The surface this antibody Fv covered on the plasmid stabilization protein from Halobacteria was mostly strand and rich in glutamate, with a few nonpolar side chains among the acids and a short helical stretch alongside. The structures and binding outcomes described here all came from computational prediction, and none was measured.

Target sequence: MNRSRTTRRVLLAGGAAAFGAAIAGCTGDSDSGSGSGSGDDNAVMAGTRNQPTAFVPEELEVSAGTTVTWEWGTDNHNIHVQNQPEGADWPGESEVFNEGHEYSYTFEIPGTYEYICQPHASRGMAGAIVVEE

Starting binder: VH: EVQLQESGPSLVKPSQTLSLTCSVTGDSVTSKFWSWIRKFPGNKLEYMGYIRRSGKTYYHPSLKSRISITRDTSKNQYYLQLNSVTTEDTATYYCASRSGDVWGAGTTVTVSS VL: DIVLTQSPATLSVTPGDSVSLSCRASQSIDKALHWYQQKSHESPRLLIKYASYSMSGIPSRFSGSGSGTDFTLSINSVETEDFGMYFCQQRKSDPFTFGGGTKLEIK

Modelled complex:
């Protein structure tokens, strides 16, 4: 059942916040340039405690040349590509992994990349990366 | 549980601007890509456009010169504005998540003198 | 724009019949096709994502198949609650486009 999808509203979703918040003290003079959230905007959770069968954020926008990082926050996920721009060769992360796994990919070709988690596809676990020029 | 509700006028005169509101509950208007879709008489569906999490928009090319999609994060709402309407813009208008998982109930707008 | 052609435009059936609804794309869209049901006075309901992945809560009598340009929504043993409109939607590229719909009605 995909009832946990509706709790995605708590999405603090803009939220890659876990990354951003962790960095707050590391720059030393963060009050002058504390907008260092670009790395936070390039991350997707494969499952979270509140949304164990969702990609969070479900849809992410990045510039061409950006590396996106997925972190497994819960068990039993993969990244199975469903759609990508002509000429792109994103393989996804076809093997199933559990909490703590990390995967990255650098998107060069502009367009929309759509993917699912095969173990949780019937629960609506799907996501998209929109790559701009 | 995410819910979407359209609101706005049911009747608009030709050459005027159609303005609709989508109220989002159970989710943040900045957490997803949110879209407007309309269904014409005769059951033809048209994907009008969407607003991204960043606030950038995509518009159907045929509407680009007269459509605007905006949002207000403090009210948790997003909006459709369609300028210079004609009788051909008579349709039922839906707000929906871009994924298609969640739709509003729809609001029927008639464009007539 | 990618054009989706749904056929037939209308299917008249008796409850208990099994049916197939066709959606054909003007160019390959891989598996980037969604199926929606819309009953009278209701909003569209997403049935199938990406050609074959049924959404939670959708009866098992609904299934989707296809890839490339030819896609099928199958309903085994139609029930009276299934009557209404069915739309396919391509998600390969913006603008997303819908098929013209198939009306499933009682014979």

Numbering is sequential along each chain rather than by an antibody scheme. Binder residues carry VH or VL, and unprefixed residues are the target's. At the start, VH faced the acidic run of E58, E59, E61 and E132, while VL covered Q82 to Q84, E114, I116 and the helix at A121 and S122. Each variant was compared with the incumbent, the best design up to that point.

The first variant combined VH D27E, VH F33H and VH R53Y. VH D27 had no stable contact, VH F33 lay against E59 and V130, and VH R53 rested on P57 while hydrogen bonding to the E59 backbone. Grafting these onto the incumbent greatly loosened its predicted grip. No reliable pose emerged, so the cause was unclear, though the two contacting positions were the natural suspects.

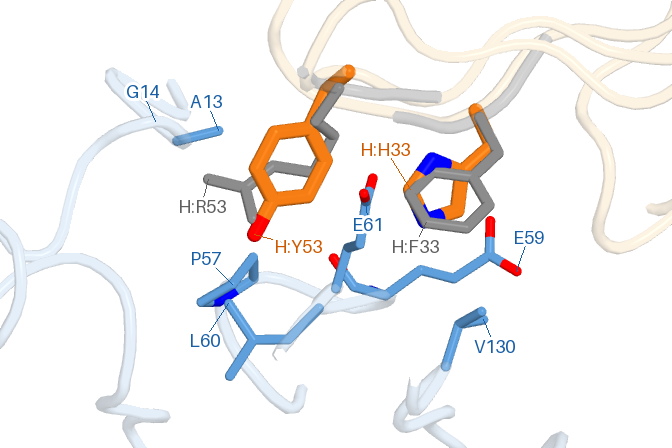
VH R53Y and VH F33H are laid onto the earlier pose near P57, E59, E61 and V130, with old side chains gray, new ones orange and target residues blue. These views use one predicted model apiece and draw its polar contacts as dashes; the description keeps to bonds found in a majority of the models.

VL Y53A removed a CDR-L2 ring that sat against I116 and A121. This variant lost predicted affinity. The alanine only grazed A121 and no longer reached I116, suggesting that this nonpolar patch needed a larger side chain to cover it.

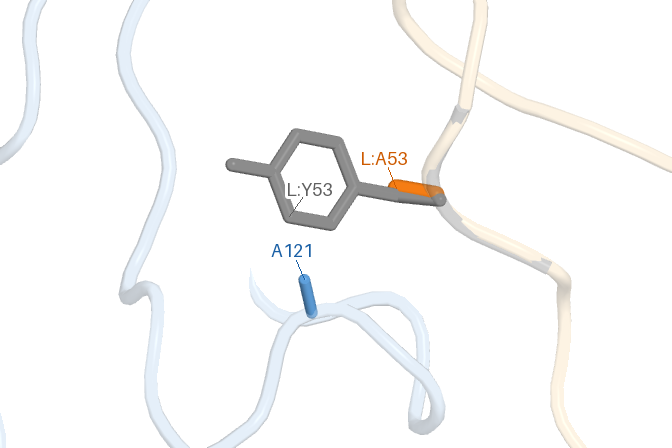
VL Y53A is shown beside target A121, with the old binder laid onto the new pose.

Next came VH D27L, VH R98L and VL Y50R. VH D27 was out of steady contact, VH R98 formed a salt bridge with E59, and VL Y50 lay across Q82, E114 and I116, hydrogen bonding to E114. With all three in place, the binder was predicted to bind far more loosely, and no trustworthy pose remained. Arginine might look attractive beside E114, but it could be a poor replacement for a flat, fitted ring. The three effects could not be separated.

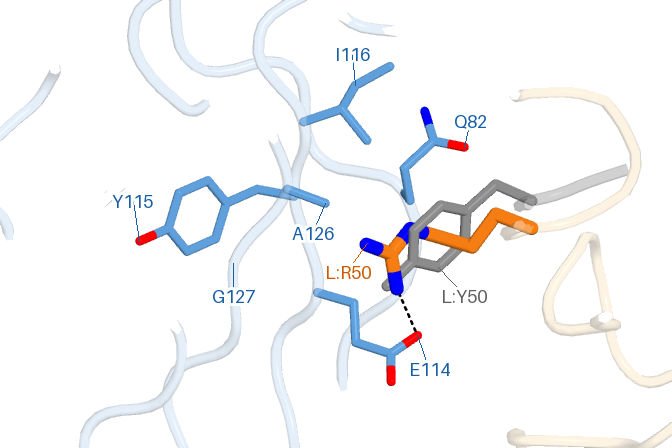
VL Y50R is shown near target Q82, E114 and I116.

VH D27N and VH F33Y were then combined with VL Y50R, changing the noncontacting aspartate, the ring on E59 and V130, and the tyrosine bonded to E114. Taken together, they appeared to disfavor binding strongly in the prediction, again without a dependable pose. Two failures sharing VL Y50R made it a suspect, although the added hydroxyl at VH 33 could also have mattered.

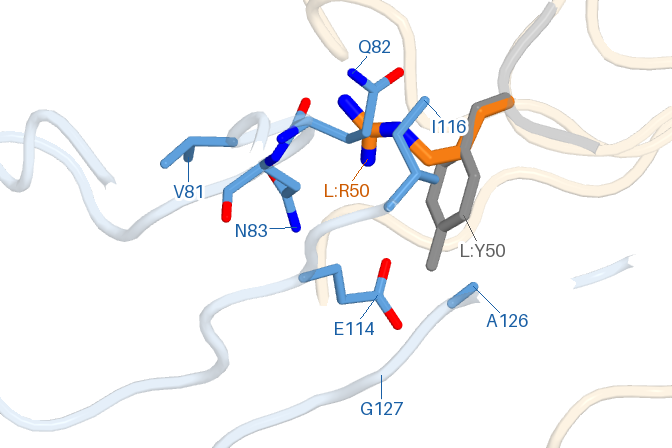
VL Y50R is laid onto the earlier pose among target Q82, N83, E114 and I116.

VH D27N was also tried alone, removing a CDR-H1 charge that had no steady partner on the target. Predicted recognition continued essentially unaltered, and the starting design stayed the incumbent. The asparagine made no stable contact either, though VH K32 gained a salt bridge to E58. This pointed to the other two substitutions as the likelier trouble in the previous variant.

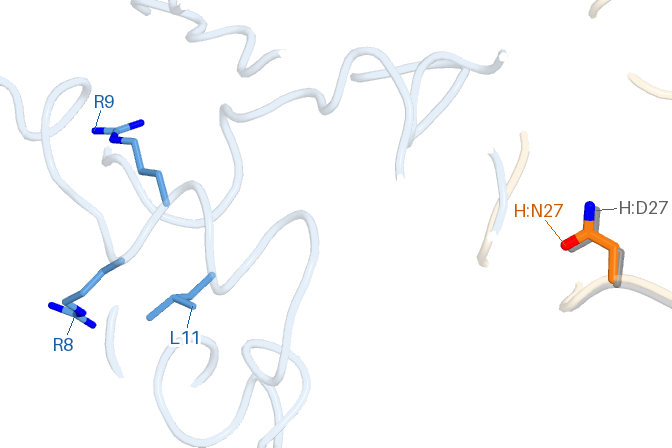
VH D27N is shown with target R8, R9 and L11.

VH R98W replaced the CDR-H3 arginine that lay against E59 and paired with its charge. Swapped into the incumbent, it boosted predicted binding greatly and was carried forward. The tryptophan still touched E59 and also reached T112, E114 and A128. Elsewhere, the VH K32 salt bridge to E58 appeared and VL K92 lost a hydrogen bond to N83. The broad indole probably buried more of the strand surface, which can be worth more than an ion pair competing with water.

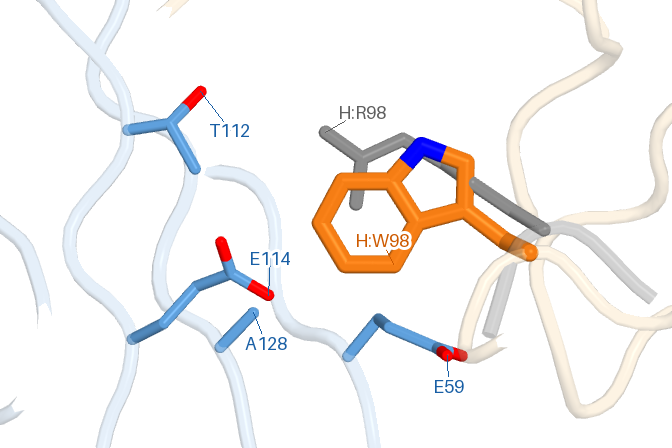
VH R98W is shown with target E59, T112, E114 and A128.

VH D101S removed a negative charge close to the like-charged E58. Grafting it onto the new incumbent left the modelled grip about the same, and it was not kept. Serine found no steady contact, and VH K56 lost its salt bridge to E61. Either the repulsion was mild or its relief was offset.

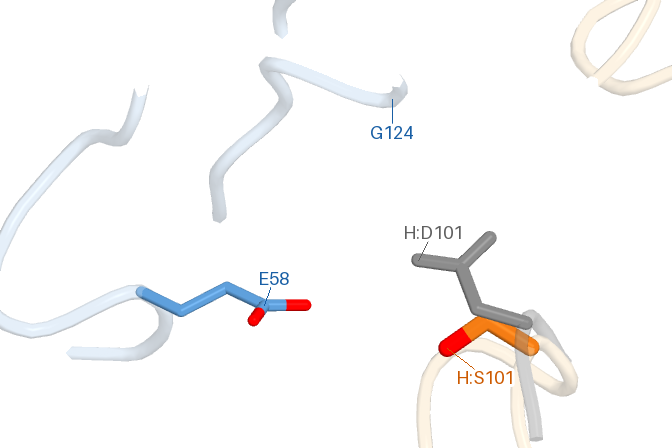
VH D101S is shown near target E58 and G124.

VH R52H, VL Y53L and VL R91K came together. VH R52 had salt bridges to E61 and E132, VL Y53 covered I116 and A121, and VL R91 paired with E114 while its backbone bonded to N83. The variant lost predicted affinity. Histidine hydrogen bonded to E61, leucine touched only A121, and lysine kept only the backbone bond. The pose shifted, adding VH contacts around L60 and E61 but breaking the backbone bond between VL S56 and S122. Losing the I116 contact echoed VL Y53A, though no single substitution could be blamed.

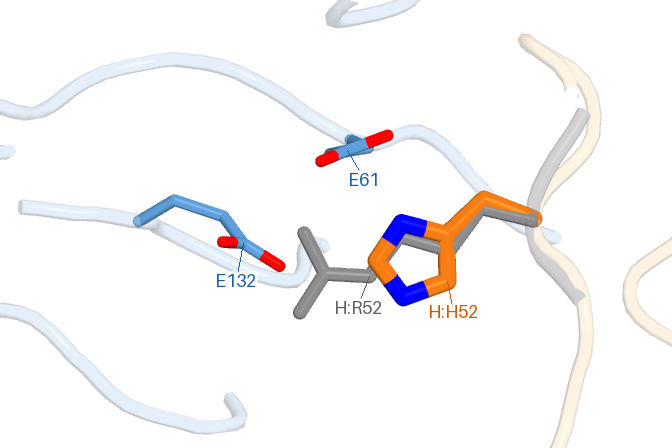
VH R52H is shown with target E61 and E132, with the old binder laid onto the new pose.

Another variant joined VH R52T, VH D101G and VL S54R, changing the arginine bridging E61 and E132, the aspartate near E58, and a serine that just brushed S122. With these installed, the binder was predicted to bind about as before, so the incumbent stood. Threonine touched and hydrogen bonded to E61, glycine made no steady contact, and the new arginine only brushed S122. VH Y58 also bonded to E61, while VH K56 traded its E61 salt bridge for contact with E132. Neutral hydrogen bonds may have compensated for the lost charge pairs.

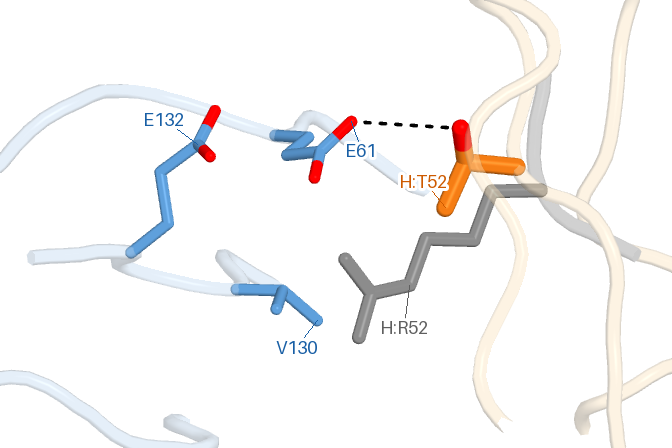
VH R52T is shown beside target E61, V130 and E132.

VH F33S, VH R53F and VL S54M followed. VH F33 lay on E59 and V130 with a backbone bond to E59, VH R53 held P57 and the E59 backbone, and VL S54 skimmed S122. As a set, they appeared to disfavor modelled binding heavily. There was no credible pose to inspect, but as in the first variant, VH 33 and VH 53 had both changed, plausibly undoing the hold around E59.

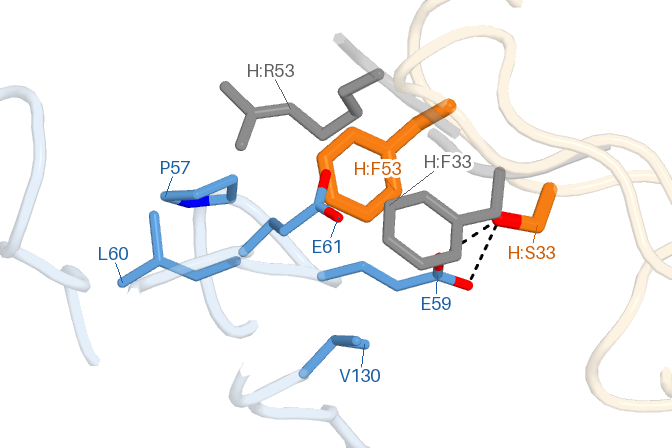
VH R53F and VH F33S are shown near target P57, E59, E61 and V130.

VL F96Y added a hydroxyl to a CDR-L3 ring with no stable target contact. Predicted recognition improved, and this variant became the incumbent. The tyrosine made no steady contact either. Instead, VH F33 and the VH S54 backbone gained contacts with E61, and VL K92 recovered its hydrogen bond to N83, while VH R52 and VH K56 lost their E61 salt bridges. The effect seemed indirect, perhaps a small adjustment in how VH and VL sat together.

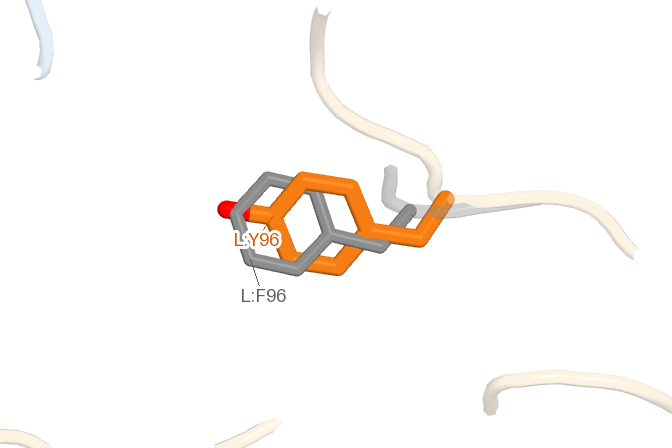
VL F96Y is shown with no target residue close enough to draw.

VL A32N put an amide in place of the CDR-L1 methyl resting on N83. Swapped in, it did not appreciably alter predicted binding and was set aside. Asparagine also rested on N83 without adding a hydrogen bond, so its polarity apparently bought nothing. VH K32 let go of E58, and VL Y50 lost its packing against E114.

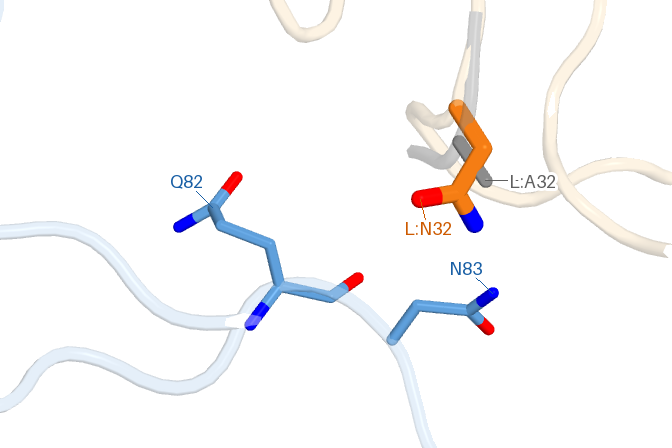
VL A32N is shown beside target Q82 and N83.

VL A32V, VL S54R and VL D94E changed that same alanine on N83, the serine grazing S122, and an aspartate without steady contact. Grafting the trio onto the incumbent improved its predicted grip, and all three were kept. Valine sat on N83, arginine only grazed S122, and glutamate found no partner. The salt bridges from VH K32 to E58 and VL R91 to E114 disappeared, as did a hydrogen bond from VL Y53 to Q118. Valine may have fitted more snugly, but the contacts did not explain the gain or assign it to one substitution.

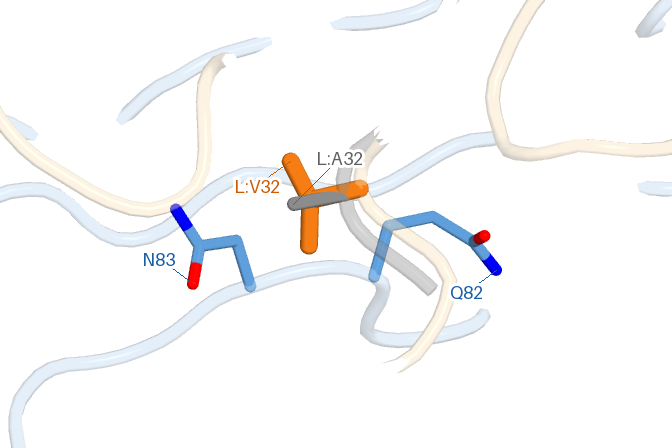
VL A32V is shown beside target Q82 and N83.

VL V32K then placed a long, charged side chain where valine met N83. This variant lost a great deal of predicted affinity. Lysine touched N83 and even hydrogen bonded to it, and VH K32 regained E58, but VL R91 and VL K92 lost their hydrogen bonds to N83. The lysine probably won its own bond by displacing a more valuable CDR-L3 network.

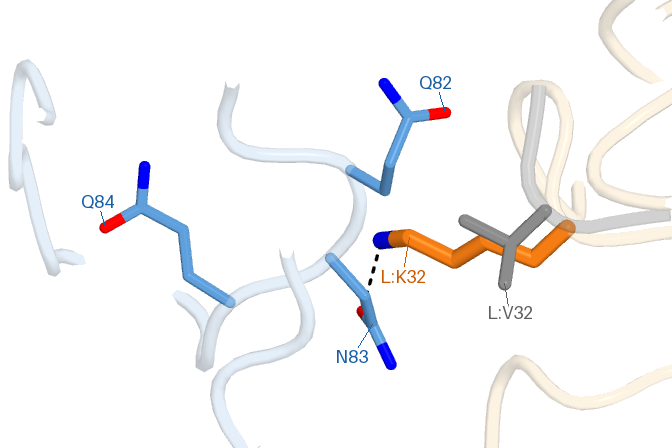
VL V32K is shown with target Q82, N83 and Q84.

VL K49L changed a framework lysine that scarcely reached A126. With leucine there, the binder was expected to bind as before, and the incumbent stayed. Leucine made only glancing contact with A121 and A126, presumably too little for its nonpolar character to pay off.

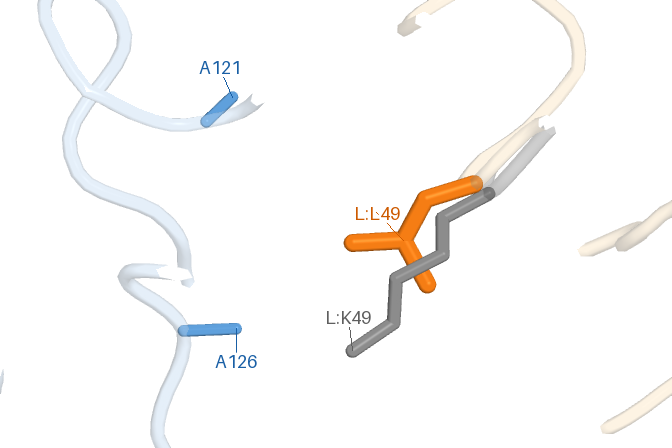
VL K49L is shown near target A121 and A126.

VH D101A, VL K31N and VL S52E altered the aspartate near E58 and two residues without stable contacts. Taken together, they appeared neutral for predicted binding and were not adopted. The asparagine gained a hydrogen bond to Q82, while alanine and glutamate made no steady contact. A bond at the rim may simply have replaced one to water.

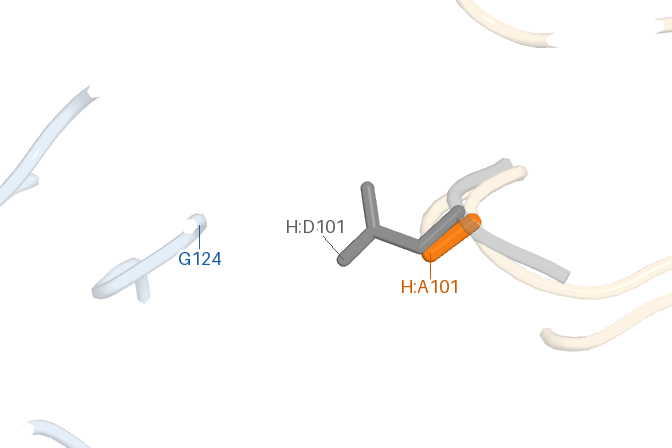
VH D101A is shown near target G124.

The best design overall carried VH R98W, VL A32V, VL S54R, VL D94E and VL F96Y. It was predicted to bind far better than the start, with a confidently modelled interface.

Final binder: VH: EVQLQESGPSLVKPSQTLSLTCSVTGDSVTSKFWSWIRKFPGNKLEYMGYIRRSGKTYYHPSLKSRISITRDTSKNQYYLQLNSVTTEDTATYYCASWSGDVWGAGTTVTVSS VL: DIVLTQSPATLSVTPGDSVSLSCRASQSIDKVLHWYQQKSHESPRLLIKYASYRMSGIPSRFSGSGSGTDFTLSINSVETEDFGMYFCQQRKSEPYTFGGGTKLEIK

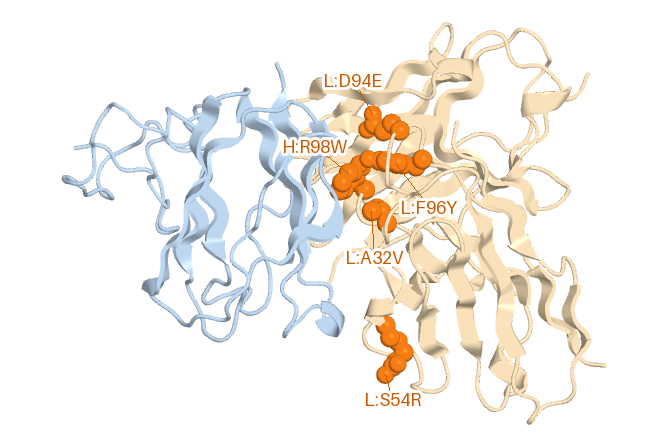
The whole final complex is shown with the target pale blue, the binder pale orange and side chains that differ from the start as orange spheres.

For this target, the predictions favored broad packing and well-placed hydrogen bonds over simply matching acids with positive charges. The clearest preference was for tryptophan at VH 98, spanning E59, T112, E114 and A128. Around it, the best design kept tyrosine at VL 53 over I116 and A121, tyrosine at VL 50 bonded to E114, phenylalanine at VH 33 on E59 and V130, and arginine at VH 53 against the E59 backbone. Support for those last three came only from combined substitutions.

Near N83, the predictions favored a compact residue such as valine at VL 32, leaving VL R91 and VL K92 free to hydrogen bond. Polar CDR-H2 residues served E61 and E132, the VL S56 backbone held S122, and tyrosine was preferred at VL 96 despite having no steady contact. The changes to avoid were lysine at VL 32, trimming VL 53 to alanine, and combinations that disturbed VH 33, VH 53 or VL 50. Removing the charge at VH 101 brought no predicted benefit, and several salt bridges were lost in variants whose computed binding improved.